# Editing a minibinder against a Pseudomonadota nuclease

The target is a nuclease from Pseudomonadota.

Target sequence: MIATIFLLAAAAPMPGADALDPARAGKIRCIGPDTRARTCATMVRYTVHEDDRFEAVVTGVVSTEPMILIEYQTSGRIEDGAVCSTVRPVDFKSGKLSKDGAPLAPAVETSIRERLMLALQPLAGRKRCYRDKVDGDGIVSDIVIDGLVRADMNQRVLWVSPEDGWAPGM

Starting binder: MKKKKRLKRMKKLFKLFKKRFKKFKKFNPGSDKELLKFWDEQLEYLKMLYESYKKSGSSEDVMDYFFIFYFILFNLP

This is the structural model for those sequences.
């Protein structure tokens, strides 16, 4: 009589054991939050698949006066409780740069993109992962690069609701 | 934006960058020498840009260079 219920229940992944469960619930990852201004140095919107793969749309502040943002796409997977991506220069090279919501002048865009590629060079091709730890009201995210923990690179993080008025900024 | 306010922000970010990089070197003293050397060189370059901006105030992209390296080092997802 109840065999149908058993079959339906057996298909679902276990919620709450997944580092990206807040993303599955529609939250946005806010790196470097300022809670008074409701700004994030970087905002990440994940699309998480059932096989622990994800795509992400990343919006990062690359300048503040004027406000210059990069928006790029990347992908990765959850590995042993860590959220991992390979740092791919093409993702940044194809990223959209904007100034105060508008396109950059071509010479300025070229200059900024050249700087991005230079800064990215020592990370290019490396596997970068993060692991979250609760710390008071927020999260401290530990960074692992090519299997080496980089505690000196840790991040303050919040998971924020899209309806709560958070925006890129520093 | 006023030059004085920008210099104060640059100085604060530069100090934060130095502090975090010093911690990085301390925690990983023999590992990833290329990364350490590269970021040491970028820190020297950022110092030079800061001193140039302090003297002249003329470089439109000095803040962009600071924030770009800070973004890559500390604000990637």
């Amino acid at each position: 009589m109840i065999a149908t219920i058993f079959l339906l229940a057996a298909a679902a992944p276990m919620p709450g054991a997944d580092a990206l469960d807040p993303a599955r619930a529609g939250k946005i990852r806010c790196i470097g939050p300022d809670t008074r201004a409701r700004t994030c140095a970087t905002m990440v919107r994940y699309t998480v698949h059932e096989d622990d793969r994800f795509e992400a749309v990343v919006t990062g502040v690359v300048s503040t006066e004027p406000m210059i943002l990069i928006e790029y796409q990347t992908s990765g997977r959850i590995e042993d409780g860590a959220v991992c991506s390979t740092v791919r220069p093409v993702d940044f090279k194809s990223g959209k740069l904007s100034k105060d919501g508008a396109p950059l002048a071509p010479a300025v865009e070229t200059s900024i993109r050249e700087r991005l590629m230079l800064a990215l060079q020592p990370l290019a091709g490396r596997k970068r992962c993060y692991r979250d730890k609760v710390d008071g009201d927020g999260i401290v995210s530990d960074i692992v690069i090519d299997g080496l923990v980089r505690a000196d690179m840790n991040q303050r993080v919040l998971w924020v609701s899209p309806e709560d008025g958070w925006a890129p900024g520093m | 934006m006023k030059k004085k306010k920008r210099l104060k922000r640059m100085k604060k970010l530069f100090k934060l960058f130095k502090k975090r990089f010093k911690k990085f070197k301390k925690f990983n003293p023999g590992s990833d020498k290329e990364l350490l050397k590269f970021w040491d060189e970028q820190l020297e370059y950022l110092k030079m840009l800061y001193e140039s901006y302090k003297k002249s105030g003329s470089s439109e992209d000095v803040m962009d260079y600071f924030f770009i390296f800070y973004f890559i080092l500390f604000n990637l997802p």

Nothing here is measured: structures and binding effects alike are computed.

## Round 1: L35M+Q42R+F67V+F71N

How do these edits in helices 2 and 3 affect the starting design?

Prediction: Together they are expected to help, giving a new running best. Binder Phe71 lies against a largely nonpolar patch including target Val62, Phe92 and Leu116; Asn71 instead hydrogen-bonds to the target's Val61 backbone and touches Met170. The smaller Val67 keeps target Val62 and adds Val61, giving up Ser63, Thr64 and Met170. Contacts at binder positions 35 and 42 hardly change. Less bulk and a new hydrogen bond may seat helix 3 better, though no edit is isolated.

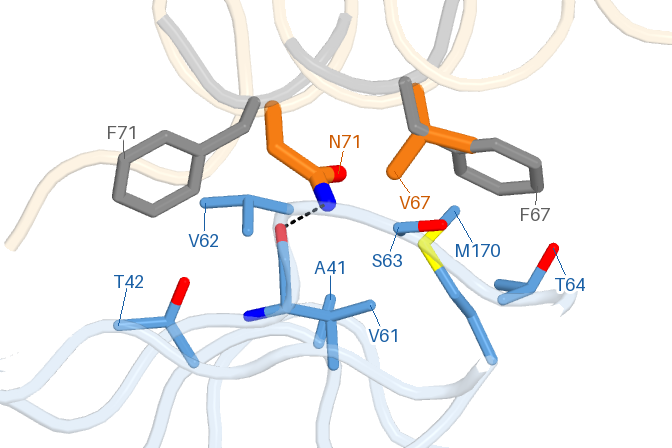
F71N and F67V near target Val61, Val62 and Met170, with old side chains gray, new ones orange and target residues blue. In every panel, a dashed line is a polar contact in that particular model; only those that persist from model to model count as bonds in the text.

## Round 2: R20V+N75F

What happens when two polar binder residues turn hydrophobic?

Prediction: A large predicted loss, so neither edit is kept. Binder Arg20, in helix 1, hydrogen-bonds to the backbone of target Asp152 and Asn154, whereas valine only grazes Asp152. In the binder's tail, Phe75 retains asparagine's contacts and adds target Gly32. The missing arginine bonds are the more visible explanation, but either edit could contribute.

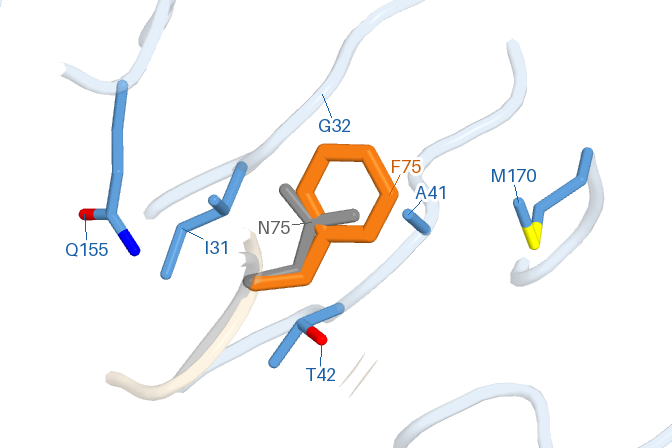
N75F beside target Ile31, Gly32, Ala41 and Thr42.

## Round 3: K23I

How does isoleucine compare with lysine at this helix 1 position?

Prediction: K23I is predicted to strengthen binding and joins the running best. Lysine rests against target Asp152 without forming a salt bridge; isoleucine contacts both Asp152 and Ala151. A branched hydrocarbon probably covers this target loop better than a flexible, charged chain.

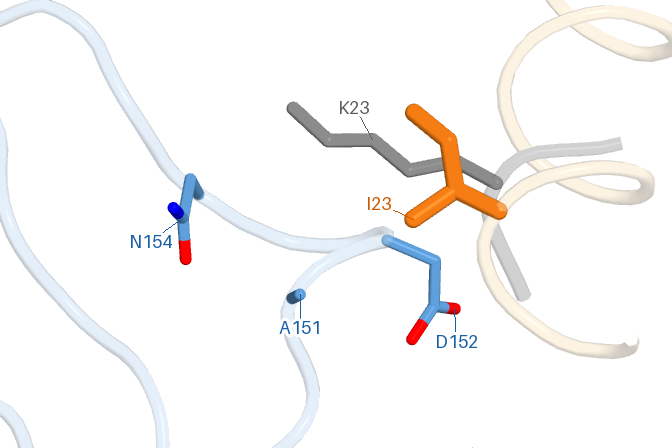
K23I with target Ala151, Asp152 and Asn154.

## Round 4: R6M+W39Y

What follows from methionine in helix 1 and tyrosine in helix 2?

Prediction: This is expected to be a stronger binder, and both edits carry forward. Binder Trp39 only brushes target Arg150 and Asp152, while Tyr39, with its hydroxyl, hydrogen-bonds to Asp152. Binder Met6 gives up arginine's salt bridge and hydrogen bond to target Glu65. The tyrosine bond plausibly outweighs that sacrifice, though the edits are not tested separately.

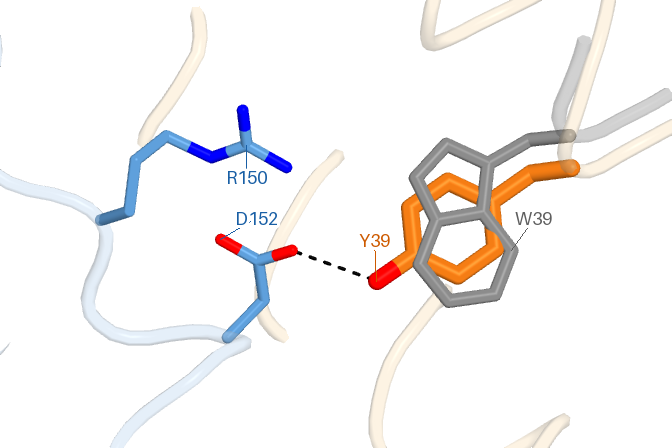
W39Y beside target Arg150 and Asp152.

## Round 5: L73M+N75D

How does the binder's C-terminal end respond to added flexibility and charge?

Prediction: The pair is expected to hurt badly and is dropped. Binder Leu73 touches target Leu123, but methionine finds no lasting partner. Binder Asn75 sits against target Ile31 and Ala41, its backbone bonded to Thr42; aspartate merely skims Gln155, and the binder shifts position. A charge may be poorly accommodated beside those nonpolar residues.

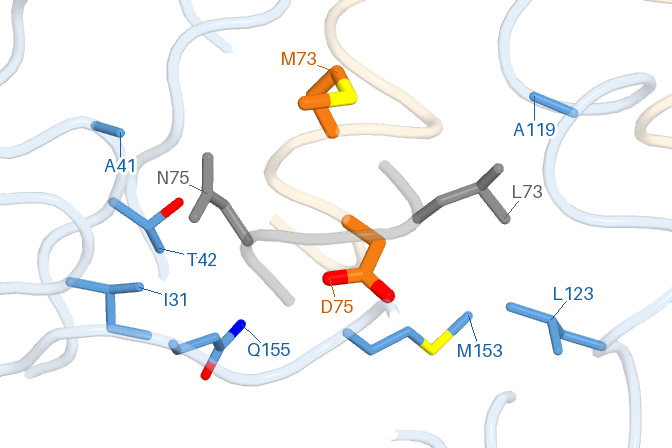
N75D and L73M near target Ile31, Ala41, Thr42 and Leu123.

## Round 6: Y45E+E60K

What comes of an acid in helix 2 and a charge reversal in a loop?

Prediction: They are predicted to weaken binding, so the running best stands. Neither original residue holds a steady target contact, nor does Lys60. Binder Glu45 gains a salt bridge to target Arg115, but binder Arg9 loses its bridge to target Glu65, and binder Asp64 its hydrogen bond to target Ser63. Such indirect losses may outweigh the new pairing.

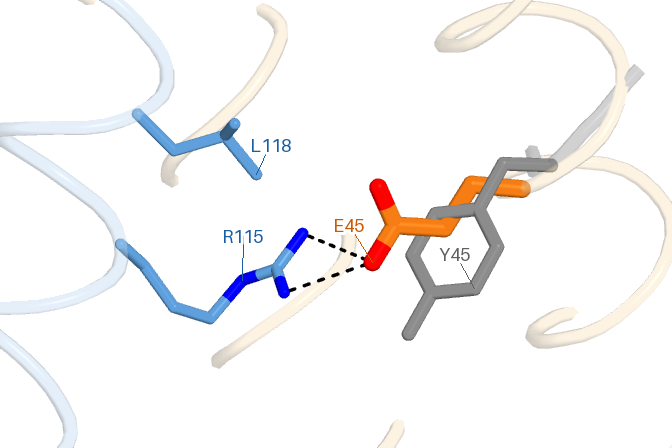
Y45E with target Arg115 and Leu118.

## Round 7: N28Y+F38H

Does tyrosine in a loop, with histidine in helix 2, make a difference?

Prediction: The pair is predicted to be harmless, but brings no clear gain and is not kept. Unlike asparagine, binder Tyr28 reaches the target, hydrogen-bonding to the Val149 and Ala151 backbone. His38 keeps phenylalanine's contact with target Pro122 and adds Ala119. Binder Arg42 and Asp64 lose hydrogen bonds, perhaps cancelling these additions.

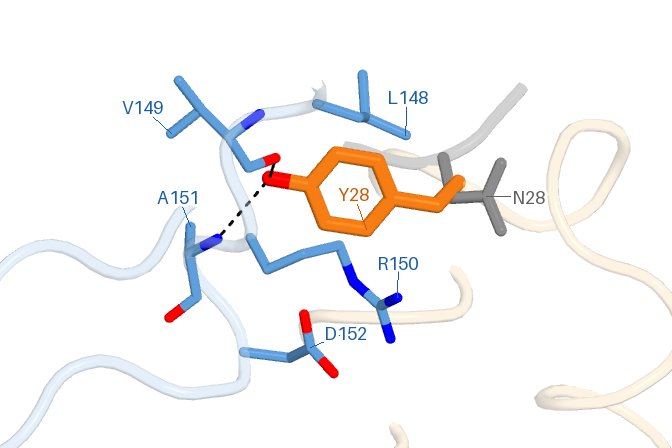
N28Y along target Val149, Arg150, Ala151 and Asp152.

## Round 8: L76G

What does removing this tail side chain do?

Prediction: Expected binding is about unchanged, and the running best keeps leucine. Glycine preserves the backbone hydrogen bond to target Gln155 but loses leucine's packing and backbone bond with Arg128. Binder Leu73 meanwhile gains contact with target Met153. The side chain at binder position 76 therefore seems dispensable.

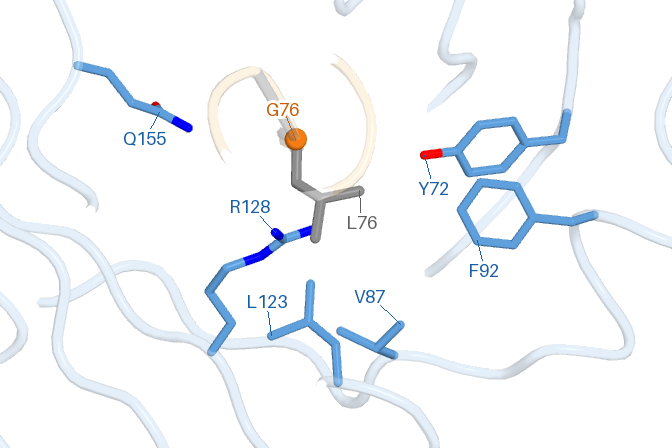
L76G near target Arg128 and Gln155.

## Round 9: R20I+D64E+F69W+N71Q

How do three larger helix 3 residues fare alongside isoleucine in helix 1?

Prediction: They are predicted to be very harmful as a set and are discarded. Binder Ile20 touches target Asp152 without arginine's hydrogen bonds. Glu64 exchanges aspartate's polar links to target Ser63 and Arg115 for contact with Ile112. Trp69 scarcely meets target Ala119, where phenylalanine rests, and Gln71 bonds to target Thr42 instead of the Val61 backbone. Helix 3 may need closely matched side-chain lengths, although R20I confounds that reading.

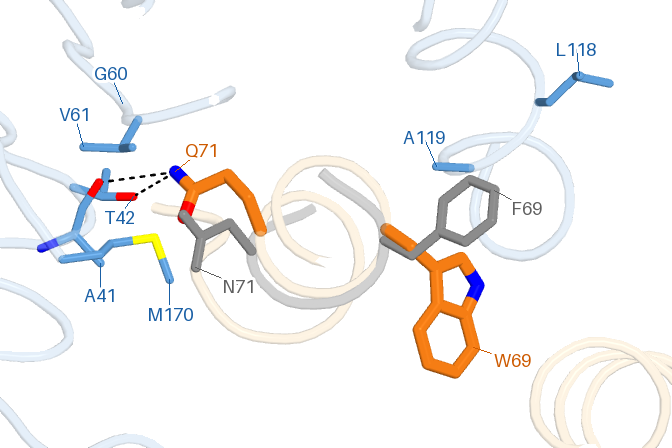
N71Q and F69W near target Thr42, Val61 and Ala119.

## Round 10: R9Q+R20M+D32Q+F69K

What if the binder sheds three charges and gains another?

Prediction: The result is expected to be a much weaker binder and is set aside. Binder Gln9 loses the salt bridge to target Glu65, and loop residue Gln32 trades bridges to target Arg126 and Arg150 for contact with Leu148. Met20 offers packing in place of hydrogen bonds, while Lys69 leaves target Ala119. The binder shifts, plausibly because several anchors vanish together.

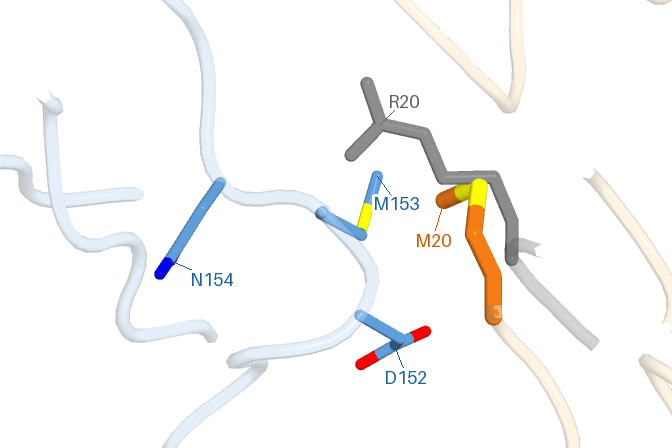
R20M beside target Asp152, Met153 and Asn154.

## Round 11: D64L+P77L

How does leucine suit helix 3 and the binder's C-terminus?

Prediction: The predicted loss is large, and both edits are rejected. Binder Leu64 touches target Ser63 and Ile112 but cannot reproduce aspartate's hydrogen bond or salt bridge. Leu77 leaves proline's site on target Val44 and Val58 for Val87, Phe92 and Leu120. The new hydrophobic contacts apparently fail to repay what is displaced.

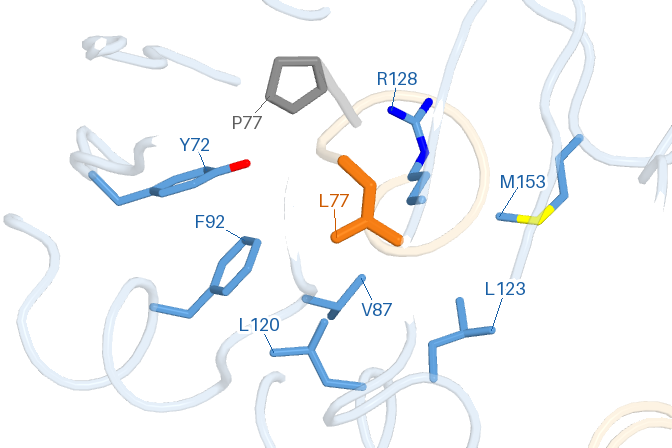
P77L near target Val87, Phe92, Leu120 and Arg128, with the old binder overlaid on the new pose.

## Round 12: R20E

What does reversing this one charge do?

Prediction: R20E is predicted to weaken binding sharply, so arginine stays. Glutamate forms a salt bridge with target Arg150, but its carboxylate cannot donate hydrogen bonds to the Asp152 and Asn154 backbone. Binder Arg42 also loses its bond to target Leu118, as it does harmlessly in round 7. This lone edit suggests that Arg20's bonds to the target backbone matter greatly.

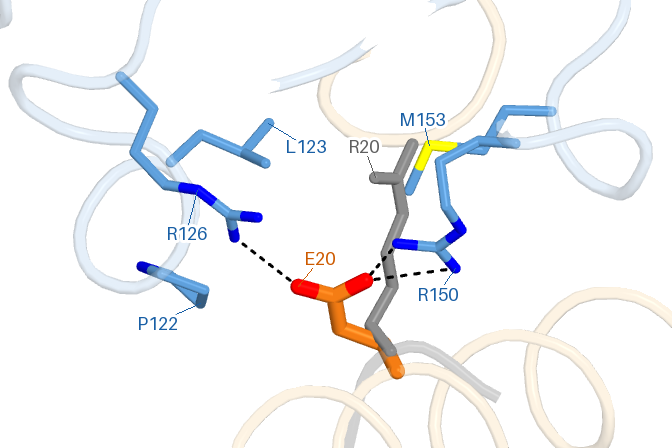
R20E with target Arg126, Arg150 and Met153, the old binder superimposed on the new pose.

## Round 13: R9F+R20M+Y65H+I72L

What results from replacing two helix 1 arginines while reshaping helix 3?

Prediction: The combination is expected to hurt greatly and is not adopted. Binder Phe9 loses target Glu65, and Met20 again lacks arginine's hydrogen bonds. His65 stays against target Arg115 as tyrosine does, while Leu72 keeps isoleucine's hydrophobic partners except target Leu116. Given round 12, losing Arg20 is a likely contributor.

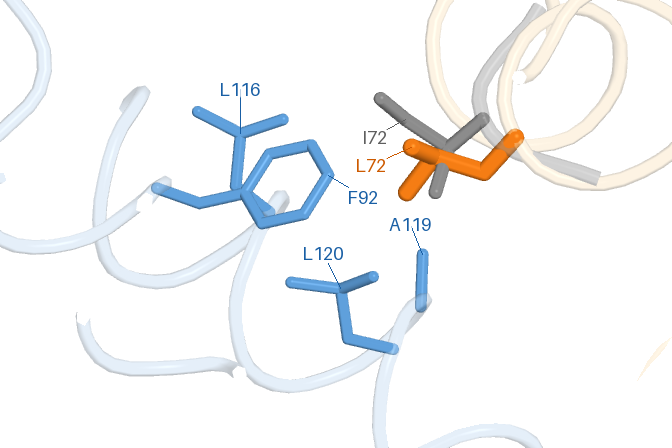
I72L among target Phe92, Leu116, Ala119 and Leu120.

## Round 14: M6F+I23V+F38L+I68V

How much do swaps among hydrophobic residues matter?

Prediction: These are predicted to be strongly harmful, leaving the running best unchanged. Binder positions 6, 23 and 38 keep their partners, and Val68 holds target Val62 and Leu116 but loses Arg115. Elsewhere, binder Asp32 loses its bridge to target Arg126, and binder Met35 moves from target Pro122 to Arg150. Smaller side chains may pack more loosely, but the contacts do not fully explain so large an effect.

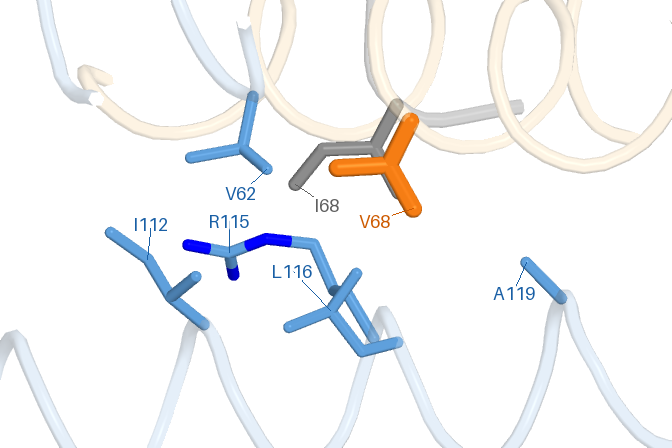
I68V near target Val62, Arg115 and Leu116.

## Round 15: F24L+F74M+N75K+L76Y

What happens when three neighbours near the C-terminus change along with binder Phe24?

Prediction: A steep predicted loss, and nothing carries forward. Binder Leu24 keeps target Asp152 but loses Arg150. Met74 moves from phenylalanine's partners, target Met153 and Gln155, to Ala41 and Thr42, previously held by binder Asn75. Lys75 makes only glancing contacts, while Tyr76 adds target Val87 and Phe92. The tail seems to rearrange unfavorably despite this extra packing.

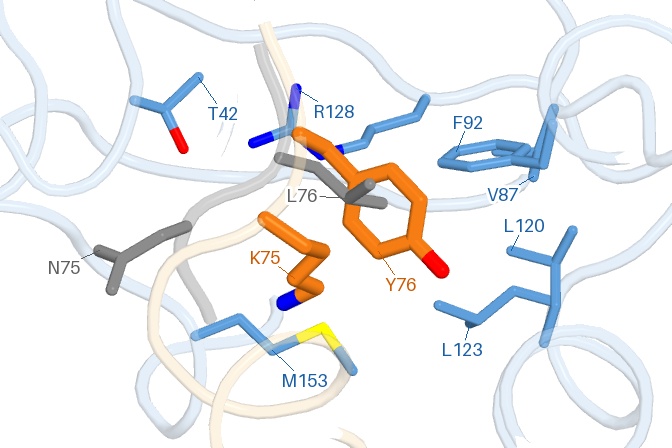
L76Y and N75K near target Thr42, Val87, Phe92 and Arg128.

## Round 16: N28Y+Y45E

How do these earlier edits behave together?

Prediction: They are expected to be roughly neutral and are not retained. Binder Tyr28 again bonds to the backbone of target Val149 and Ala151, again without net benefit. Glu45, like the tyrosine it replaces, has no stable partner here, suggesting that its salt bridge in round 6 depends on context.

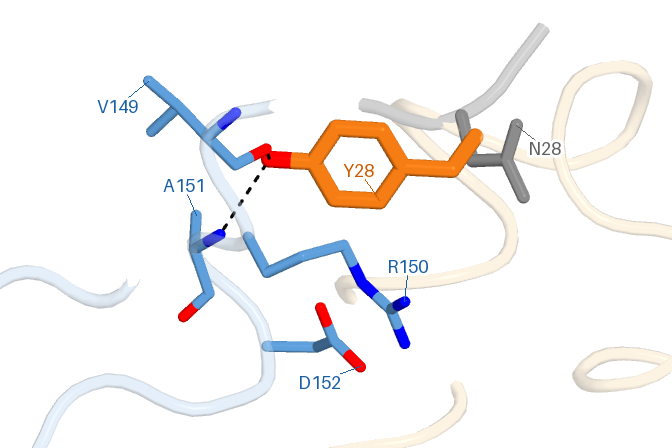
N28Y beside target Val149, Arg150 and Ala151.

## The design with R6M+K23I+L35M+W39Y+Q42R+F67V+F71N

The overall best combines rounds 1, 3 and 4 and is expected to be a much stronger binder than the start.

Final sequence: MKKKKMLKRMKKLFKLFKKRFKIFKKFNPGSDKEMLKFYDERLEYLKMLYESYKKSGSSEDVMDYFVIFYNILFNLP

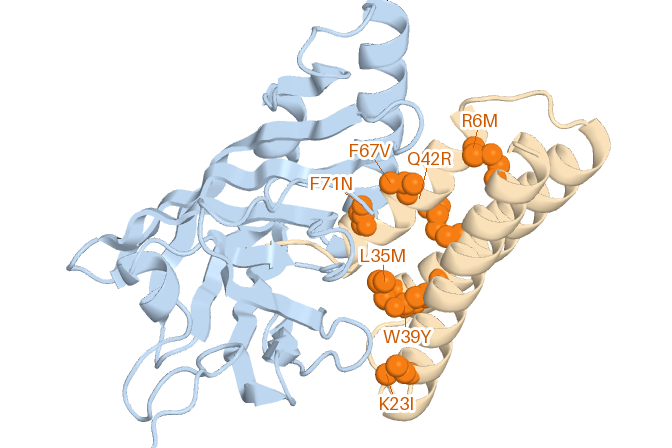
The final complex, with the target pale blue, the binder pale orange and side chains that differ from the start as orange spheres.

## What this target wants

Around the target's Arg150–Asn154 loop, the predictions favor arginine at binder position 20, donating hydrogen bonds to backbone, and isoleucine at 23 for packing. Single edits support both. Grouped edits also point to binder Tyr39 bonding to target Asp152, aromatic Phe24 against target Arg150, and acidic Asp32 pairing with target Arg126 and Arg150.

Along binder helix 3, they favor short polar residues, Asp64 and Asn71, facing target Ser63, Arg115 and the Val61 backbone. Compact Val67 and hydrophobic Ile68, Phe69, Ile72 and Leu73 cover target Val62 and the helical surface from Leu116 to Leu123. Binder Phe74, Asn75 and Pro77 hold the chain's end on the target's strands through packing and backbone hydrogen bonds, while position 76 tolerates glycine.

The predictions argue against replacing binder Arg20 and, with less certainty about individual edits, against charging position 75, altering Asp64 or shrinking several packing residues at once. New contacts that displace these anchors are not expected to help.